Nanobody mutations against a Brevundimonas TfoX/Sxy family protein

Target sequence: MIFALLDDGVVWLKGDDALGEAFVAAGSRPFTFPTKDGRTMSMSYWTLPETALDDPEEAVAWARRSLEVAVKKASGKKPRPVT

Starting nanobody: QVQLVESGGGLVQAGGSLRLSCAASGYPDLIVIAGWFRQAPGKEREGVAAMFAINGFKLYADSVKGRFTISRDKGKNTVYLQMDSLKPEDTATYYCAALFTTDEYKAYDQWGQGTQVTVSS

Here is the predicted structure of the unmutated complex.
């Protein structure tokens, strides 16, 4: 289960579509890399917003949301409720 | 489930130093991010410092940059806050907190009960 990456002093946090929109709205950039066939591939990771770099409470809040996404993906589906 | 216990608080004169410790006890789950928070009477709690466990990346509130240092024992379950050049406005209850994950894919946070730091002029 991977919810954060380190690359060259930058913190990257796992997201999904909804959390990714929140990251972008906060100024984060998505993680991308080129493939051997010349295309650009993106991953489900975004930079920690720069406002969080001097706001530990904000940083923890982003990390919590990222972890919840990563945990949800790793745990699969929940037991279904009986309707 | 992990418990966090702070120590190292006390009374110190302005310009002095203190080192806070936050020991995790119990069977350790994985730390995601650990931090120090503080709350003075009549004020909202504020984050002081945090550190990502995977890479040791550290971040600080502007009010403490250059004076406070968060650190962690190598491969250990103890987080520290070195506080230098203390000022009366640093007077607060200091809390250690961490976000954990389990091998059963659950996330939770844990907070210590706090340790008092009082800086006299």
């Amino acid at each position: 289960m991977i919810f954060a990456l380190l690359d060259d002093g930058v913190v990257w946090l796992k997201g999904d579509d909804a959390l990714g929109e929140a990251f972008v709205a906060a100024g984060s950039r998505p993680f991308t890399f080129p493939t051997k066939d010349g295309r650009t591939m993106s991953m489900s990771y975004w930079t920690l917003p720069e406002t969080a770099l001097d706001d530990p409470e904000e940083a923890v809040a982003w990390a919590r949301r990222s972890l919840e996404v990563a945990v949800k993906k790793a745990s699969g589906k929940k037991p279904r409720p009986v309707t | 489930q992990v418990q966090l216990v702070e120590s190292g608080g006390g009374l110190v004169q302005a310009g002095g130093s203190l080192r806070l410790s936050c020991a995790a006890s119990g069977y350790p789950d994985l730390i995601v991010i650990a931090g120090w928070f503080r709350q003075a009477p009549g004020k909202e709690r504020e984050g002081v410092a945090a550190m990502f466990a995977i890479n040791g990346f550290k971040l600080y509130a502007d009010s403490v940059k250059g004076r406070f240092t968060i650190s962690r024992d190598k491969g250990k379950n103890t987080v520290y806050l070195q506080m230098d050049s203390l000022k009366p406005e640093d007077t607060a209850t200091y809390y250690c907190a961490a976000l954990f994950t389990t091998d059963e894919y659950k996330a939770y946070d844990q907070w210590g009960q706090g340790t008092q730091v009082t800086v006299s002029s």

The site is largely hydrophobic, joining the target's strand residues Leu6, Val11 and Leu13 to a helical face running from Leu53 to Ser75, with charges at Glu57 and Arg64. Numbering is sequential along each chain, with no antibody scheme. All structures and binding effects here are computed, not measured. Mutations are always in the nanobody, and each variant is built on and compared with the working design, the best so far.

Q: Would p.Phe57Trp be expected to raise or lower binding?

A: Lower it sharply, most likely. Phe57 in CDR2 rests against the target's Val11 and Leu53, whereas the tryptophan variant has no reliable pose. The double ring may be too large for this spot.

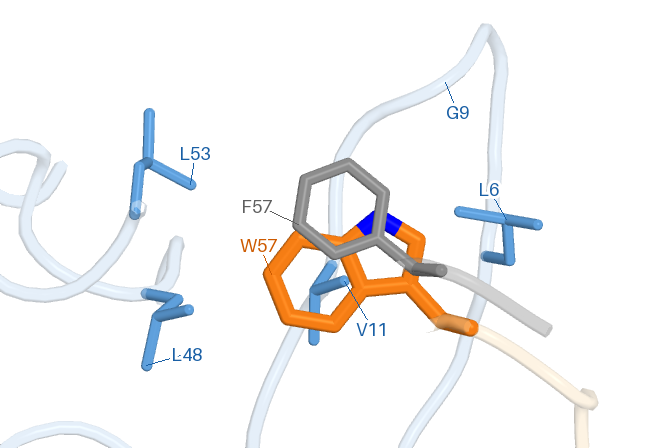
The p.Phe57Trp mutation near target Val11 and Leu53, with the old side chain gray, the new one orange and target residues blue. Dashes in these pictures mark polar contacts in a single prediction; only those that persist from model to model count as bonds in the text.

Q: Good or bad for predicted binding: p.Leu99Trp + p.Tyr105Gly?

A: Very bad. In CDR3, Leu99 meets the target's Arg64 and Leu67, and Tyr105 covers its Ala74 and Ser75. The model cannot place the variant with confidence, and this pair alone cannot separate added bulk at one position from a lost side chain at the other.

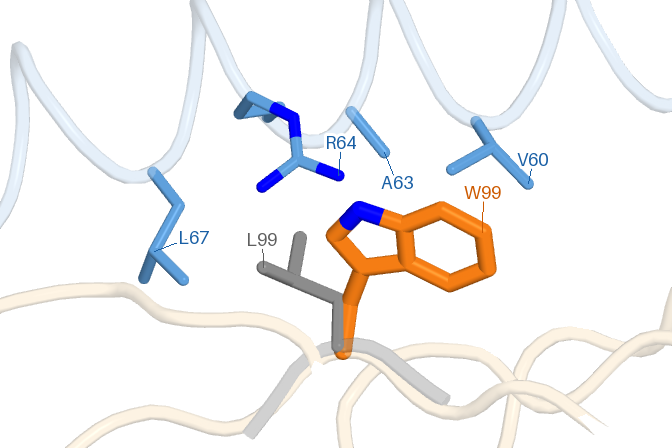
The p.Leu99Trp mutation overlaid on the earlier pose, near target Arg64 and Leu67.

Q: How does p.Asp109Trp fare in the prediction?

A: It fares far worse. Asp109 in CDR3 forms a salt bridge with the target's Arg64. Tryptophan removes the charge and adds bulk, either of which could explain why no dependable complex emerges.

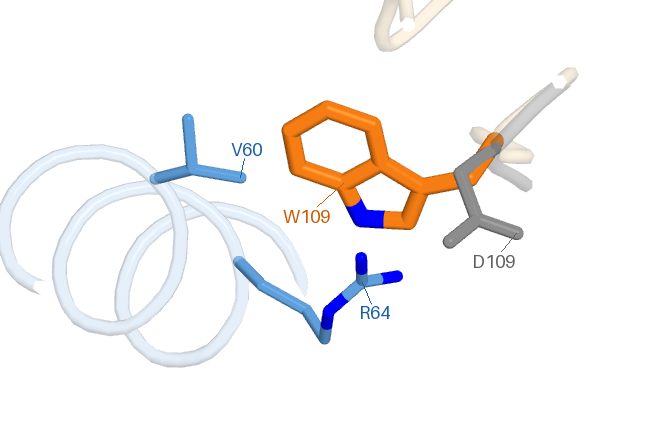
The p.Asp109Trp mutation overlaid on the earlier pose, near target Val60 and Arg64.

Q: Should p.Asp109Asn strengthen or weaken binding?

A: Weaken it greatly, by prediction, again leaving the pose uncertain. Asparagine is about the size of aspartate but cannot form a salt bridge with the target's Arg64. Together, the two substitutions suggest that the negative charge matters in this design.

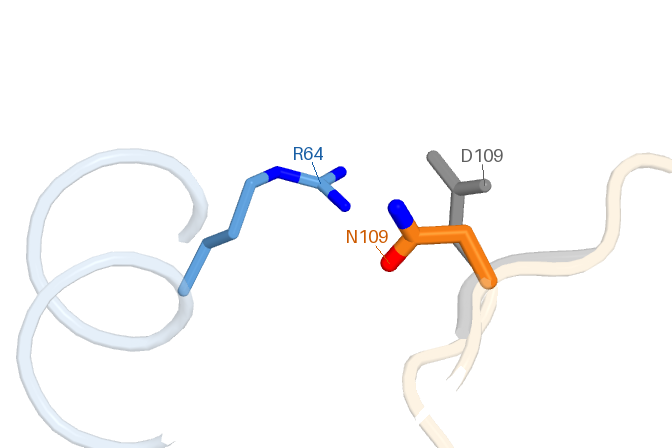
The p.Asp109Asn mutation overlaid on the earlier pose, near target Arg64.

Q: Is p.Phe52Pro good or bad for modelled binding?

A: Very bad. Phe52 in CDR2 reaches the target's Val11, Leu13 and Ala63, spanning strand and helix. Proline yields no trustworthy pose, probably because it cannot fill that hydrophobic space, and it may also distort the loop.

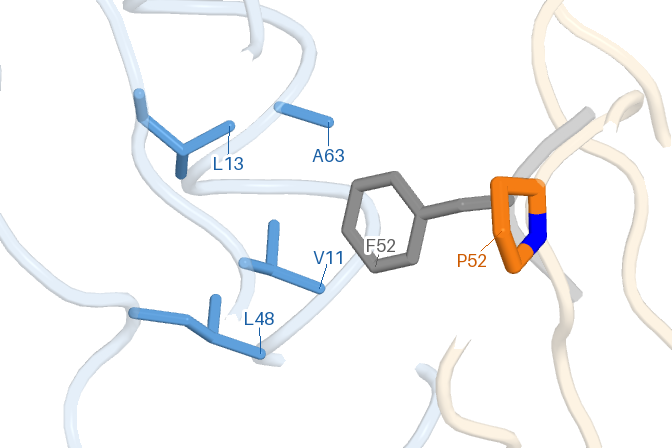
The p.Phe52Pro mutation overlaid on the earlier pose, near target Val11, Leu13 and Ala63.

Q: How is p.Leu59Tyr predicted to compare with the working design?

A: Far worse. The nanobody's Leu59, in CDR2, nestles among the target's Leu53, Pro56 and Ala59. The variant finds no convincing placement, suggesting too little room for a long, rigid ring.

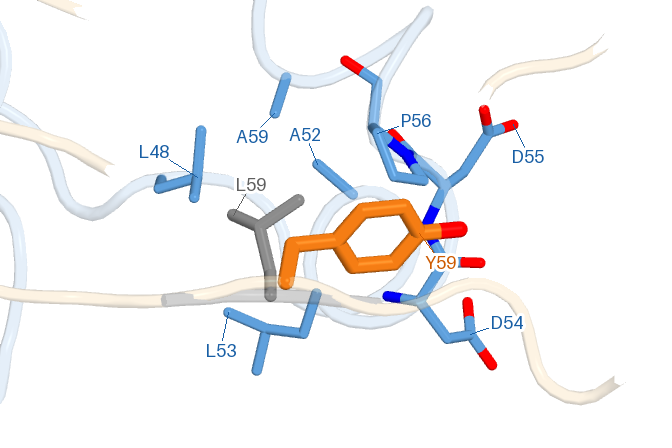
The p.Leu59Tyr mutation overlaid on the earlier pose, near target Leu53, Pro56 and Ala59.

Q: Would p.Leu59Gly be expected to raise or lower binding?

A: Lower it sharply, most likely, with no reliable pose. Glycine leaves nothing to occupy the space beside the target's Leu53 and Pro56, and it may loosen the backbone. The position seems to need a side chain of moderate size.

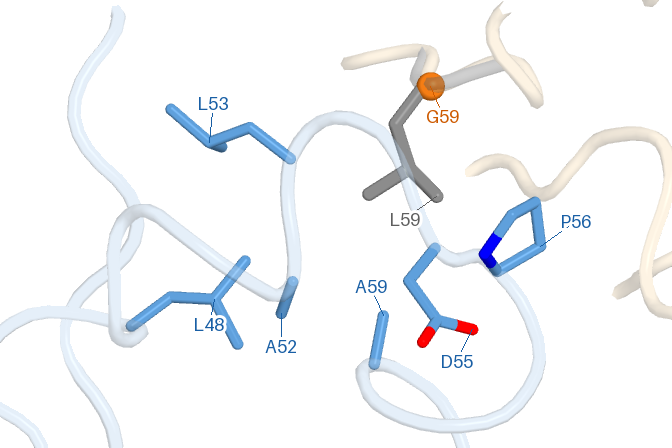
The p.Leu59Gly mutation overlaid on the earlier pose, near target Leu53, Pro56 and Ala59.

Q: Good or bad for predicted binding: p.Tyr105Glu?

A: Neither. Glutamate keeps tyrosine's contact with the target's Ala74 but loses Ser75, so an aromatic ring appears dispensable here. The starting nanobody remains the working design.

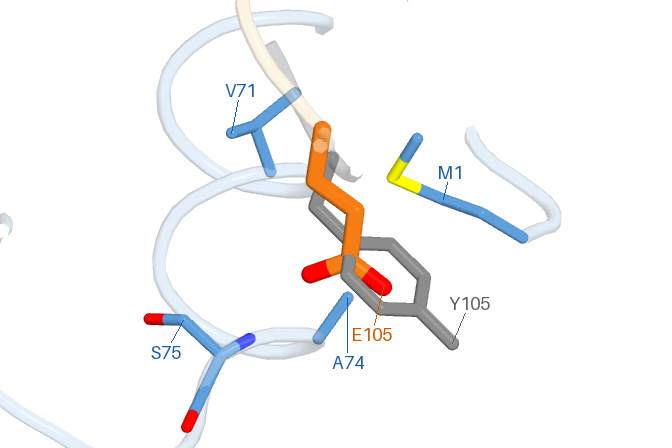
The p.Tyr105Glu mutation near target Ala74 and Ser75.

Q: How does p.Ile54Glu + p.Glu104Asp fare in the prediction?

A: It fares better and becomes the working design. Ile54 in CDR2 only grazes the target's Ala4, and Glu54 has no lasting contact; nor does either residue at CDR3 position 104. Elsewhere, the nanobody's Phe52 gains the target's Ala4, while framework Arg45 loses its salt bridge to the target's Glu57. These contacts do not explain the gain, and neither mutation can be credited alone.

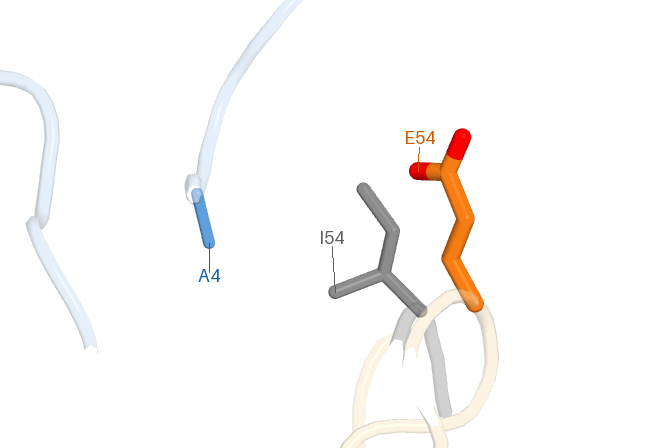
The p.Ile54Glu mutation near target Ala4.

Q: Should p.Leu99Trp strengthen or weaken binding?

A: Strengthen it, by prediction, and it is carried forward. Leucine touches the target's Ala63, Arg64 and Leu67; tryptophan shifts to Val60 and Arg64, where its broad ring plausibly suits the valine and the long arginine side chain. The nanobody's Arg45 regains its salt bridge, its Ile33 gains target Phe3, its Phe57 trades target Leu53 for Leu48, and its Phe52 loses target Ala4 and Leu13. This casts suspicion on glycine at 105 in the earlier pair, although the background has since changed.

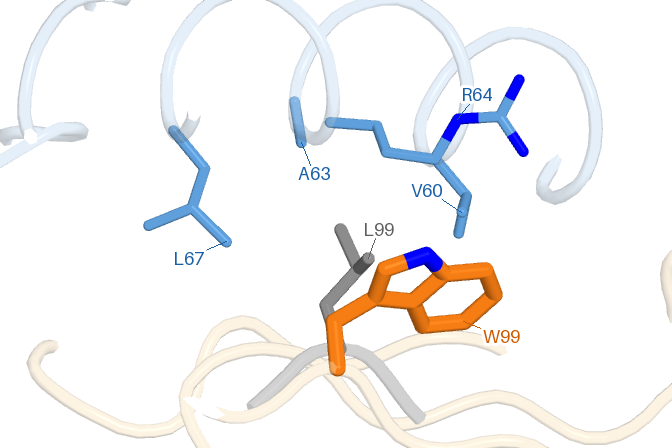
The p.Leu99Trp mutation near target Val60, Ala63, Arg64 and Leu67.

Q: Is p.Ile33Gly good or bad for modelled binding?

A: Very bad. Ile33 in CDR1 sits against the target's Phe3, Val60 and Ala63. Glycine gives no dependable complex, probably because it leaves a hole in the hydrophobic middle of the interface.

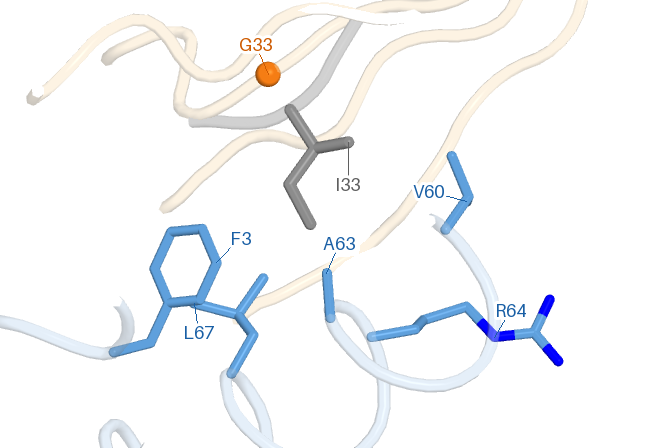
The p.Ile33Gly mutation overlaid on the earlier pose, near target Phe3, Val60 and Ala63.

Q: How is p.Phe52Lys predicted to compare with the working design?

A: Far worse, and the pose is uncertain. Phe52 now lies against the target's Phe3, Val11 and Ala63, none of which can offset a buried positive charge. As with proline, losing the large hydrophobic ring is a likely cause.

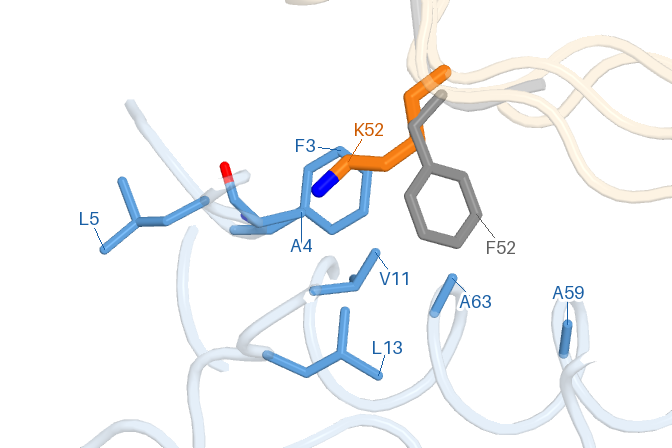
The p.Phe52Lys mutation overlaid on the earlier pose, near target Phe3, Val11 and Ala63.

Q: Would p.Leu59Asn be expected to raise or lower binding?

A: Neither; binding would likely stay about the same, and leucine is kept. Asparagine still meets the target's Leu53 and Pro56, loses Ala59, and hydrogen bonds to the backbone of Ala52 and Leu53. The nanobody's Ile33, Phe52 and Phe57 gain contacts, while its Arg45 salt bridge disappears. A polar residue of about leucine's size seems acceptable when it finds backbone partners.

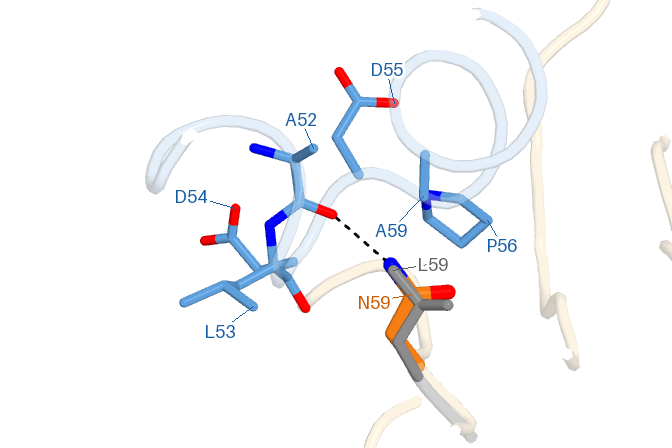
The p.Leu59Asn mutation near target Ala52, Leu53 and Pro56.

Q: Good or bad for predicted binding: p.Asn55Ile?

A: Good, and it joins the working design. Asn55 in CDR2 touches only the target's Leu6, while isoleucine lies along Ala4, Leu5 and Leu6. A branched hydrocarbon probably matches this nonpolar strand better than an amide does. Nearby, the nanobody's Phe52 exchanges target Phe3 for Ala59.

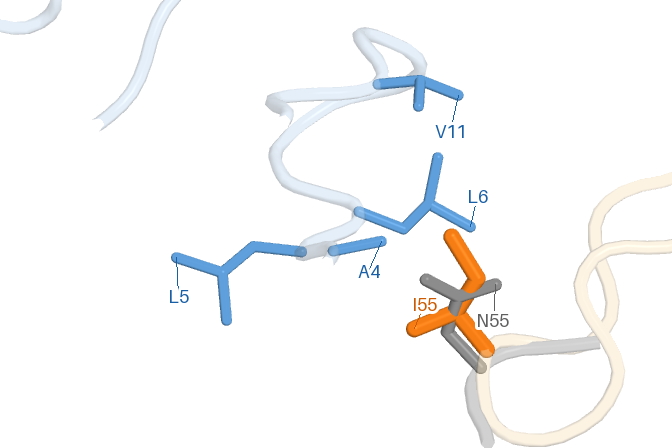
The p.Asn55Ile mutation near target Ala4, Leu5 and Leu6.

Q: How does p.Asp103Glu fare in the prediction?

A: About equally, and it is not kept. Neither acid at this CDR3 position makes a persistent contact with the target, so a longer side chain of the same charge presumably has little to alter.

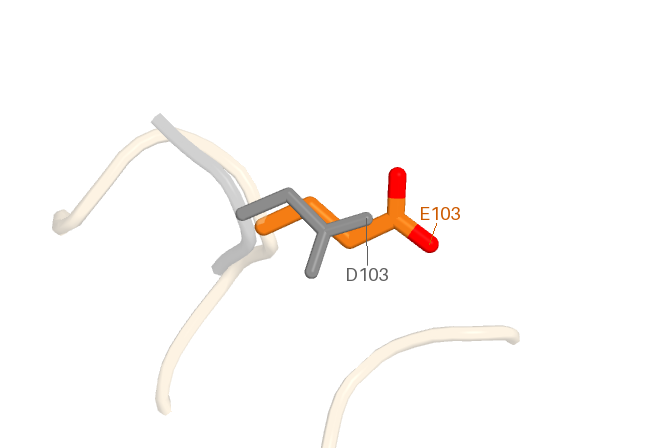
The p.Asp103Glu mutation, with no target residue close enough to draw.

Q: Should p.Phe57Tyr + p.Lys106Arg strengthen or weaken binding?

A: Neither, by prediction, so the working design stands. Tyr57 keeps phenylalanine's contact with the target's Val11 and adds Leu6. In CDR3, Lys106 brushes the target's Met1 and Val71, and arginine brushes only Val71. The nanobody's Leu59 loses target Leu53. Both mutations are conservative, though small opposing effects could be cancelling.

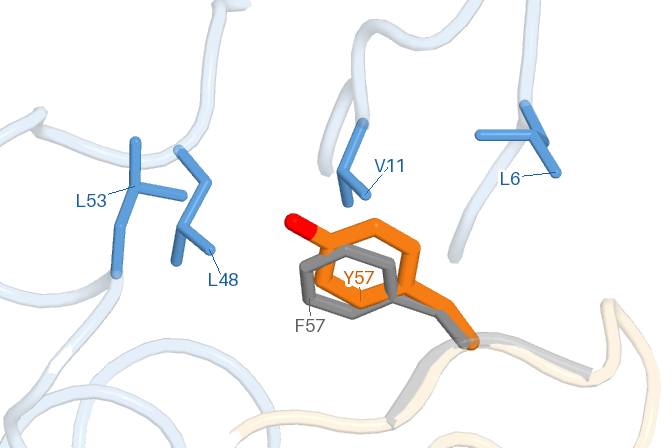
The p.Phe57Tyr mutation near target Leu6, Val11 and Leu53.

Q: Is p.Phe57Ile + p.Thr102Leu good or bad for modelled binding?

A: Bad, and the pair is dropped. Ile57 keeps the target's Val11 and adds Leu6, while CDR3 position 102 loses a faint contact with target Met1. The nanobody's Thr101 gains target Leu67, but its Phe52 loses target Ala59 and its Leu59 loses target Pro56 and Ala59. Looser CDR2 packing may explain the decline, though neither mutation can be singled out.

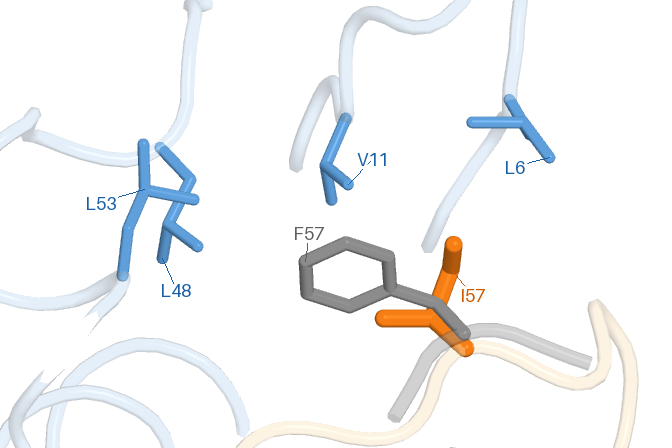
The p.Phe57Ile mutation near target Leu6, Val11 and Leu53.

The best design carries p.Ile54Glu + p.Asn55Ile + p.Leu99Trp + p.Glu104Asp. Its modelled interface is confident, and it is predicted to bind far better than the starting nanobody.

Final sequence: QVQLVESGGGLVQAGGSLRLSCAASGYPDLIVIAGWFRQAPGKEREGVAAMFAEIGFKLYADSVKGRFTISRDKGKNTVYLQMDSLKPEDTATYYCAAWFTTDDYKAYDQWGQGTQVTVSS

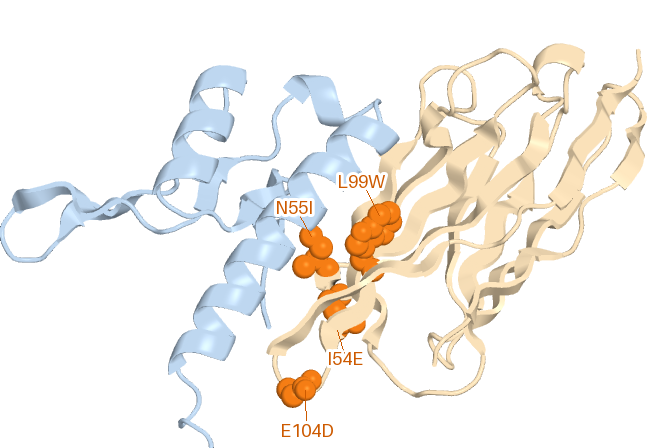
The whole final complex, with the target pale blue, the nanobody pale orange and side chains that differ from the start as orange spheres.

The predictions favor a hydrophobic core on the nanobody: Ile33 against the target's Phe3, Val60 and Ala63, and Phe52 against its Val11, Ala59 and Ala63. Around that core, they favor isoleucine at 55 along the target's Ala4 to Leu6, and tryptophan at 99 over its Val60 and Arg64. Nanobody position 57 suits a single aromatic ring by the target's Val11, and position 59 suits a medium side chain, leucine or asparagine, by its Leu53 and Pro56. Asp109 is worth keeping, since both neutral replacements fare badly in the starting design, although its salt bridge is not among the final contacts. Position 105 tolerates glutamate, and 103 accepts either acid.

The predictions argue against glycine at nanobody positions 33 and 59, and possibly 105; proline or lysine at 52; and oversized rings, namely tryptophan at 57 and tyrosine at 59.